Editing a minibinder against oxidized purine nucleoside triphosphate hydrolase

A protein surface that mixes greasy side chains, charged groups and an exposed strand poses a chemical problem: a partner must cover the nonpolar parts while compensating any polar group it takes away from water. Such a site is the target here, on oxidized purine nucleoside triphosphate hydrolase.

The target sequence is: MASLIRKFYTLTLIRSGNKVLLGFKKRGFGQGKWNAFGGKVEKGESLEEAAIREVHEESGIEIVGGVEKVGELEFTFEGESNLMDVHVFAAKSFKGEPVETEEMRPQWFPIEDLPYSQMWPDDYLWYPIILKGGKFRGAFHFQGHDIILSQKLEEVNEFA

The starting binder, 63 residues long, is: VVLDLDLESLRRRAFELDPELAERQRQRVLELAGDDPARREFLAKMAFFFIVYSPELAEGVLR

Folding the sequences together gives this model.
């Protein structure tokens, strides 16, 4: 059995009233899908620092007041040895207007009309949990980017 | 709480809860997925999942 190499990532939701800000990934990992903003945690960076940096880099939005952890995801991919340990956050507040970058085209979506069929195939399973104020832990094993081979999802009250 | 994520279980429960909407969503899946079996499975699971766990959003999820 191949051993897994755990790597840490952030994914941060930006919400304004009844809308969520998503970005269309124009190139690279996840190209062609709408997603929240995030990426790999860099050396010397806390999870909160990474979340704030990635949101700013990908959307131009400045998070203020910090982030709240709302979920945790483990992704593994058939034939690959990395485990993506994704910490999911919600921004408490923010400043600025979203701007398009070379990587992402931001757009606001009503929470009742999210483009789930054009998002990663696990998202529809857990977005409703966090949009109602809940928290979750999930694990998904993929074949490629579009097929979930196995999955586990639970609603939780706390992490750790 | 661990959620039930099994397609056959979700399909059965969705048809028990709202048979008319479940059948409409089944047909919509066939229209959207064409001859892509993996796409068909994903859309079907999503449609039935919403009928079971978030019925207020279920009708619009495949528009």
């Amino acid at each position: 059995m191949a051993s897994l190499i755990r790597k840490f990532y952030t994914l941060t939701l930006i919400r304004s009233g009844n809308k969520v800000l998503l970005g269309f990934k124009k190139r690279g990992f996840g190209q062609g899908k709408w997603n929240a903003f995030g990426g790999k945690v860099e050396k010397g960076e806390s999870l909160e620092e990474a979340a704030i940096r990635e949101v700013h880099e990908e959307s131009g939005i400045e998070i203020v007041g910090g982030v709240e952890k709302v979920g945790e995801l483990e992704f593994t991919f058939e034939g690959e040895s990395n485990l993506m340990d994704v910490h999911v956050f919600a921004a408490k507040s923010f400043k600025g207007e979203p701007v398009e970058t070379e990587e992402m085209r931001p757009q606001w979506f009503p929470i009742e009309d999210l483009p789930y069929s054009q998002m990663w195939p696990d998202d529809y399973l857990w977005y409703p949990i966090i949009l109602k104020g809940g928290k979750f832990r999930g694990a998904f094993h993929f074949q490629g980017h579009d097929i979930i081979l196995s999955q586990k999802l639970e609603e939780v009250n706390e992490f750790a | 709480v661990v959620l039930d994520l099994d397609l056959e279980s979700l399909r059965r429960r969705a048809f028990e809860l709202d048979p008319e909407l479940a059948e409409r969503q089944r047909q919509r899946v066939l229209e959207l997925a064409g001859d892509d079996p993996a796409r068909r499975e994903f859309l079907a699971k999503m449609a039935f999942f919403f009928i079971v766990y978030s019925p207020e959003l279920a009708e619009g999820v495949l528009r």

Every structure and outcome below is a computed prediction, and no affinity has been measured. Residues numbered above 100 belong to the target, and the others named belong to the binder. Each mutant is made from, and compared with, the best design so far, called the incumbent.

The first mutant changes leucine 5 to serine and valine 61 to phenylalanine. Leu5, in the binder's opening loop, rests against the target's Gln151 and Leu153, while Val61 in helix 4 grazes Tyr116. Predicted binding is reduced. Ser5 hydrogen-bonds to Gln151 but leaves Leu153, and Phe61 finds no lasting partner. Lost nonpolar contact may be the cost, though either edit could be responsible.

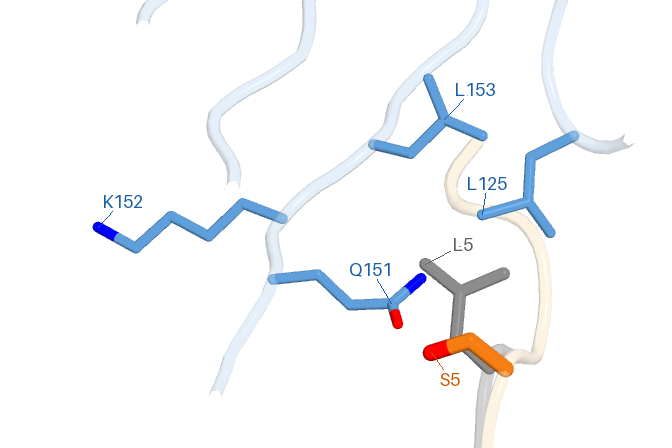
Leucine 5 to serine near Gln151 and Leu153, with the old side chain gray, the new one orange and target residues blue. Throughout, dashed lines are the polar contacts of just the one model drawn; the text counts only contacts that most of the models share.

Phenylalanine 42 to glutamine alters a helix 3 ring that lies against Ser117, Pro121 and Tyr124. The modelled interaction gets much weaker. Gln42 only brushes Pro121 and Asp146, suggesting that a polar amide cannot replace a broad ring against proline and tyrosine.

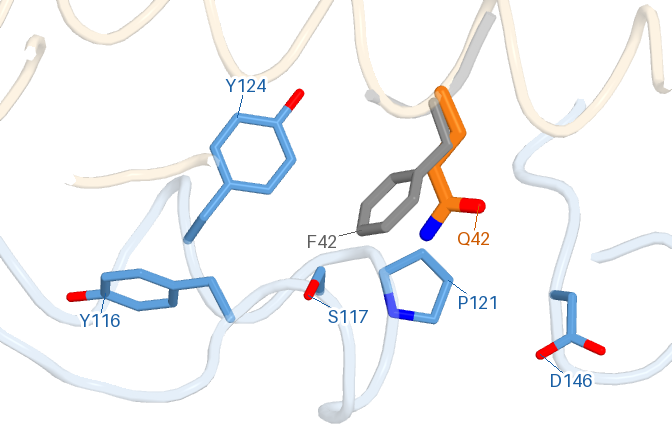
Phenylalanine 42 to glutamine, with the target's Ser117, Pro121, Tyr124 and Asp146.

Next come lysine 45 to glycine and leucine 57 to phenylalanine. Lys45 in helix 3 hydrogen-bonds to Gln151, and Leu57 in helix 4 touches Glu112. Computed binding goes up substantially, and this mutant becomes the incumbent. Phe57 reaches Ile111 as well as Glu112, Gly45 hardly meets Tyr124, and Val2 and Leu3 gain contact with Glu154. The larger ring may cover more surface, or removing the lysine may let the binder settle differently.

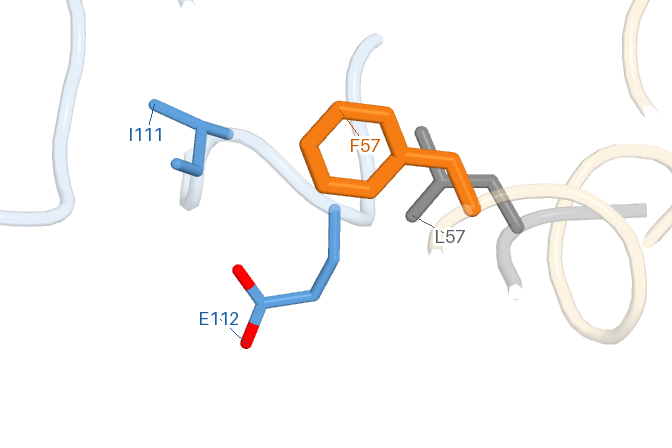
Leucine 57 to phenylalanine beside the target's Ile111 and Glu112.

Leucine 5 to threonine is paired with phenylalanine 50 to arginine. Leu5 now touches Leu125, Gln151 and Leu153, and Phe50 in helix 3 sits among Tyr116, Tyr124 and Pro128. The modelled interface deteriorates sharply. Thr5 hydrogen-bonds to Gln151 but loses both leucines, while Arg50 keeps its neighbours and hydrogen-bonds to Tyr116 and the Tyr124 backbone. These bonds probably fail to repay the lost packing and the partial burial of a charge.

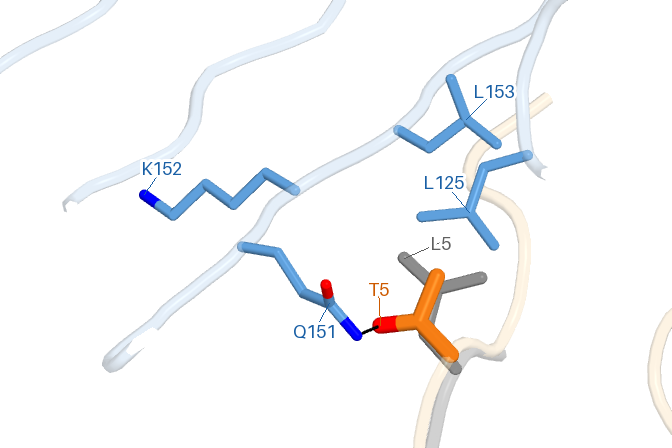
Leucine 5 to threonine, with the target's Leu125, Gln151 and Leu153.

Phenylalanine 42 to tyrosine adds a hydroxyl to the ring that meets Pro121 and Tyr124. The edit is predicted to weaken binding. Tyr42 keeps both contacts, although Leu5 loses Leu153. The local contacts offer no explanation, but the hydroxyl may be costly to remove from water.

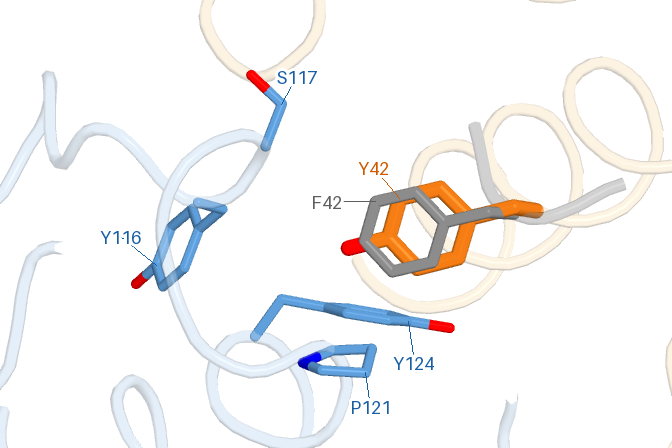
Phenylalanine 42 to tyrosine beside the target's Pro121 and Tyr124.

Another mutant combines phenylalanine 42 to arginine with phenylalanine 57 to tyrosine. The first ring covers Pro121 and Tyr124, the second Ile111 and Glu112. Computed binding goes down steeply. Tyr57 retains its partners, whereas Arg42 merely skims Ser117, Met119 and Pro121, making position 42 the likelier cause.

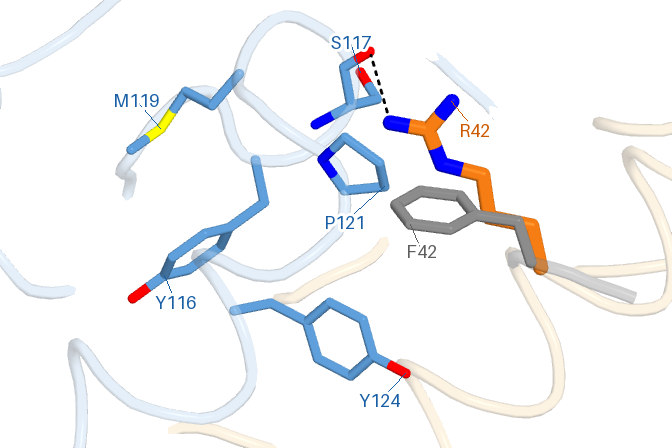
Phenylalanine 42 to arginine, with the target's Ser117, Met119, Pro121 and Tyr124.

Methionine 46 to isoleucine comes with arginine 63 to phenylalanine. Met46 in helix 3 lies against Tyr116 and Tyr124, and the terminal Arg63 forms a salt bridge with Asp113. Predicted binding is greatly reduced. Ile46 keeps both tyrosines and adds Ser117, but Phe63 scarcely reaches Asp113. The lost charge pair could matter, as could isoleucine's stiffer, branched shape.

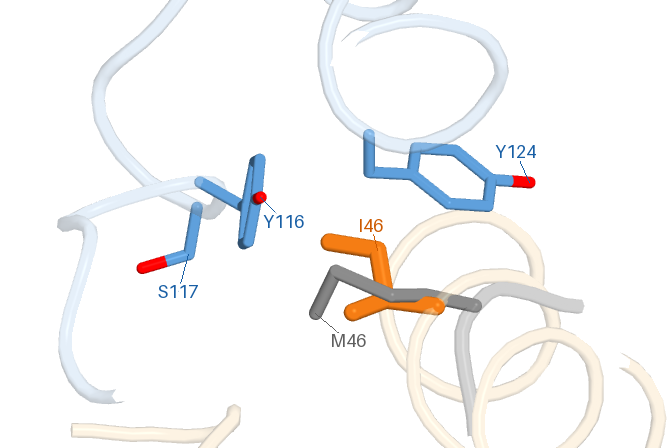
Methionine 46 to isoleucine among the target's Tyr116, Ser117 and Tyr124.

The next edits are valine 1 to asparagine and glutamate 56 to aspartate. Val1 pairs its backbone with that of Glu155, and Glu56 in helix 4 makes a salt bridge with Lys132. The modelled interaction gets weaker. Asn1 preserves the backbone hydrogen bond, but Asp56 has no stable contact, plausibly because it is one carbon too short to hold the lysine.

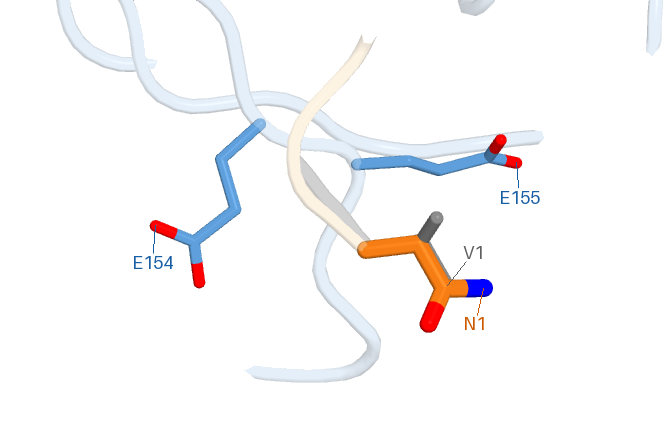
Valine 1 to asparagine beside the target's Glu154 and Glu155.

Methionine 46 to phenylalanine and serine 54 to glutamate alter, respectively, the contact with Tyr116 and Tyr124 and a loop residue resting on Pro128. Together they are predicted to weaken binding severely. The binder can no longer be placed reliably, so crowding by the ring and a poorly accommodated charge are only conjectures.

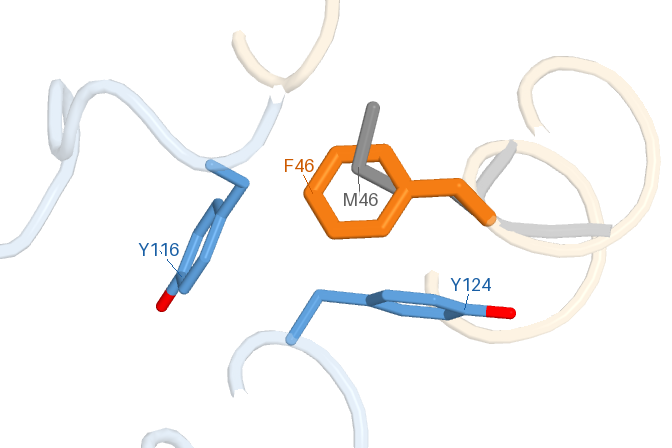
Methionine 46 to phenylalanine, laid onto the incumbent's pose near the target's Tyr116 and Tyr124.

Phenylalanine 42 to arginine appears again, now with serine 54 to glycine. Phe42 contacts Pro121 and Tyr124, and Ser54 contacts Pro128. The modelled interface deteriorates markedly. Arg42 makes no persistent contact and Gly54 only grazes the proline, although Phe57 gains Leu131. The two arginine mutants together suggest that this patch does not suit a flexible, charged side chain.

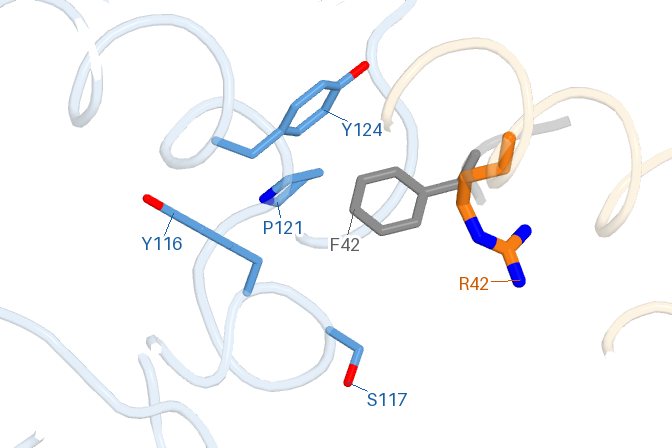
Phenylalanine 42 to arginine, with the target's Tyr116, Ser117, Pro121 and Tyr124.

Valine 1 to alanine accompanies phenylalanine 49 to arginine. Val1 holds Glu155 through its backbone, while Phe49 in helix 3 presses on Tyr124 and Leu125. Computed binding drops a long way, and no dependable pose emerges. Since alanine can make the same backbone bond, suspicion falls on the charge introduced at a nonpolar contact.

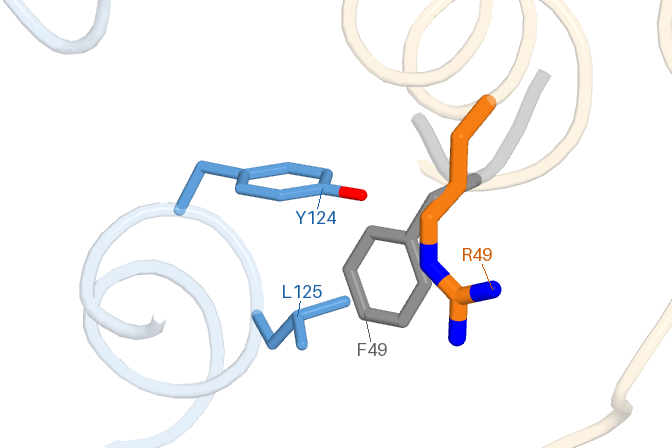
Phenylalanine 49 to arginine beside the target's Tyr124 and Leu125.

Phenylalanine 50 to methionine and serine 54 to isoleucine both change neighbours of Pro128, with Phe50 also touching Tyr116 and Tyr124. Predicted binding is reduced. The new side chains keep those partners, and Leu3 loses Glu154. The contacts do not clearly explain the result, though shape may matter as well as greasiness.

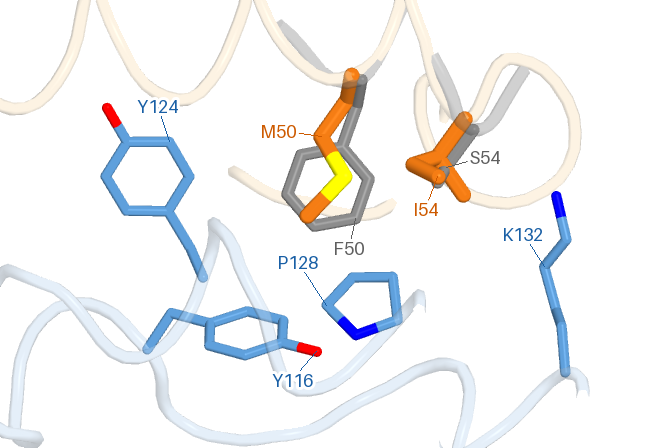
Phenylalanine 50 to methionine and serine 54 to isoleucine, with the target's Tyr116, Tyr124 and Pro128.

Within helix 3, leucine 43 to histidine joins phenylalanine 49 to isoleucine. Leu43 just brushes Ser117, whereas Phe49 lies on Tyr124 and Leu125. The modelled interaction becomes far weaker, leaving the binder's position uncertain. Losing the ring is a plausible cause, but the histidine may contribute.

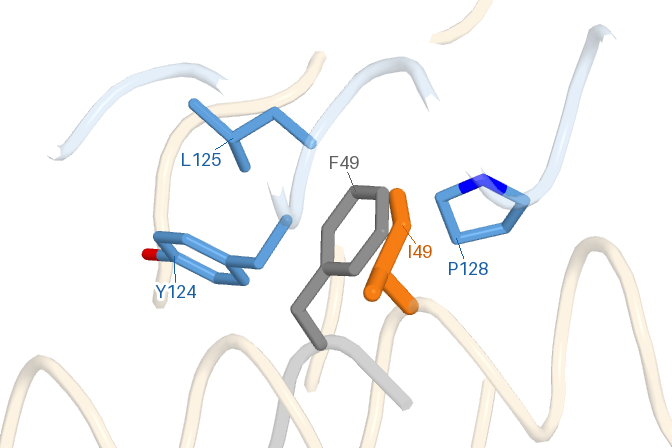
Phenylalanine 49 to isoleucine near the target's Tyr124, Leu125 and Pro128.

Serine 54 to alanine removes a hydroxyl from the loop residue against Pro128. The modelled interface improves, and Ala54 joins Gly45 and Phe57 in the new incumbent. Alanine touches the same proline, so no new partner accounts for the gain. A small methyl group probably suits that nonpolar ring without adding bulk or needing a hydrogen bond.

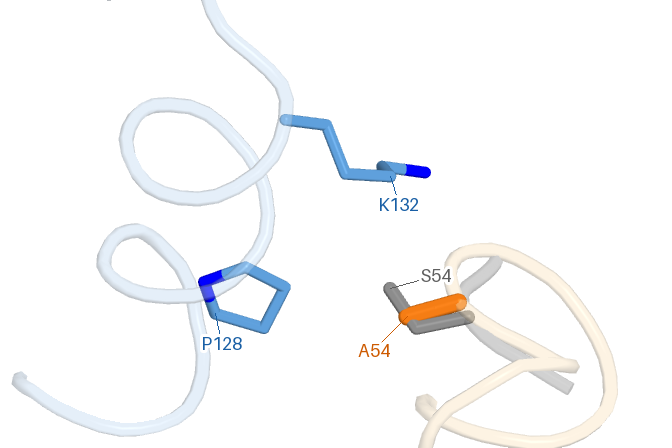
Serine 54 to alanine beside the target's Pro128 and Lys132.

Phenylalanine 49 to valine changes the side chain facing Tyr124 and Leu125. Computed binding goes down sharply. Val49 still touches both, while Phe57 trades Glu112 for Lys132. This single edit shows that position 49 matters in the model, probably because a ring covers those partners more fully than valine can.

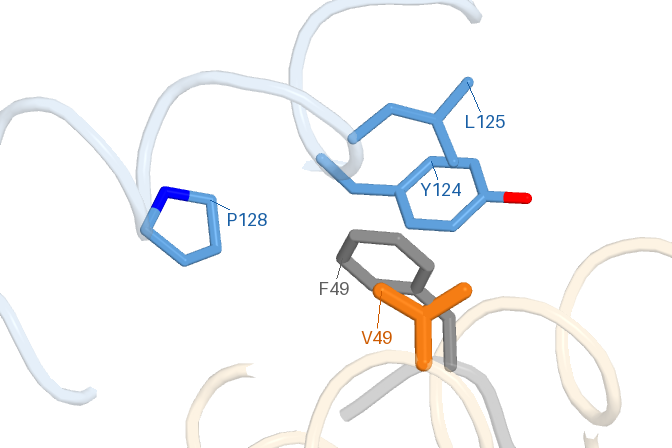
Phenylalanine 49 to valine, with the target's Tyr124, Leu125 and Pro128.

Valine 2 to phenylalanine is combined with phenylalanine 57 to leucine. Val2 rests on Glu154, and Phe57 on Ile111 and Glu112. Predicted binding is essentially unchanged, so the incumbent stays. Phe2 adds Lys152, Leu57 gives up Ile111, and Tyr53 loses its backbone hydrogen bond to Lys132. Either the edits offset each other, or the ring at 57 matters less than its earlier pairing with Gly45 might suggest.

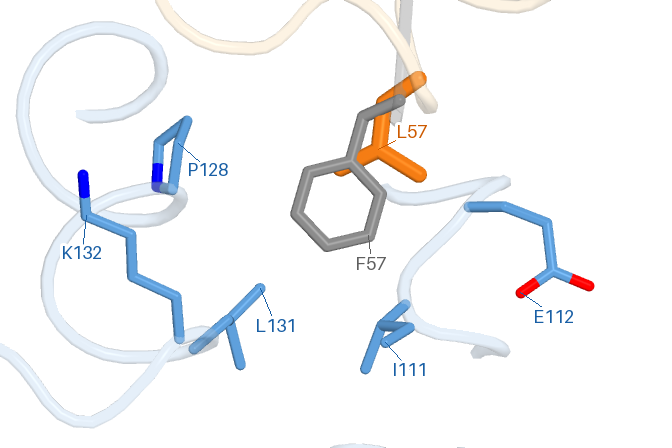
Phenylalanine 57 to leucine near the target's Ile111, Glu112 and Lys132.

Methionine 46 to tyrosine replaces the flexible chain lying against Tyr116 and Tyr124. The edit is predicted to weaken binding greatly. No trustworthy arrangement results, but, as with phenylalanine here, a rigid ring may not fit the available space.

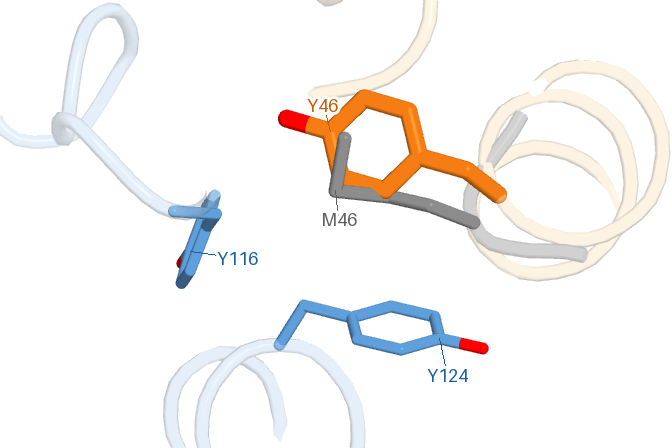
Methionine 46 to tyrosine beside the target's Tyr116 and Tyr124.

Methionine 46 to glutamate puts a side chain of similar length by the same two tyrosines. The modelled interaction gets much weaker, again without a settled pose. Bulk is an unlikely explanation this time, and the cost of stripping water from a carboxylate is a more plausible one.

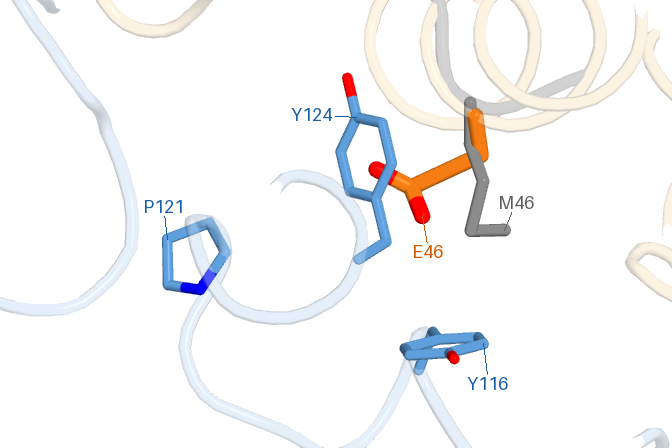
Methionine 46 to glutamate, laid onto the incumbent's pose near the target's Tyr116, Pro121 and Tyr124.

The best design overall carries lysine 45 to glycine, serine 54 to alanine and leucine 57 to phenylalanine. Its predicted binding is much improved over the start, and its interface is modelled with confidence.

Its sequence is: VVLDLDLESLRRRAFELDPELAERQRQRVLELAGDDPARREFLAGMAFFFIVYAPEFAEGVLR

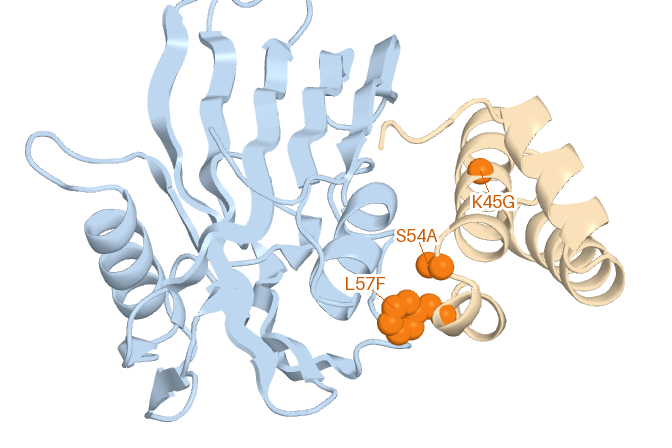
The final complex, with the target pale blue, the binder pale orange and side chains that differ from the start as orange spheres.

The predictions favor a nonpolar helix face around the target's Tyr124, formed by the binder's Phe42, Met46, Phe49 and Phe50. Single edits support phenylalanine at 42 and 49 and a flexible, uncharged methionine at 46, while the case for Phe50 rests on paired edits. Next to that face, a small nonpolar residue at 54 suits Pro128, and Gly45 and Phe57 are favored as a pair.

At the edges, the favored design keeps backbone hydrogen bonds from positions 1 and 3 to the target's strand, leucine at 5, and a glutamate at 56 long enough to reach Lys132. The predictions argue against polar or charged groups on the central face, a smaller side chain at 49, a ring at 46, and trading nonpolar packing for extra hydrogen bonds.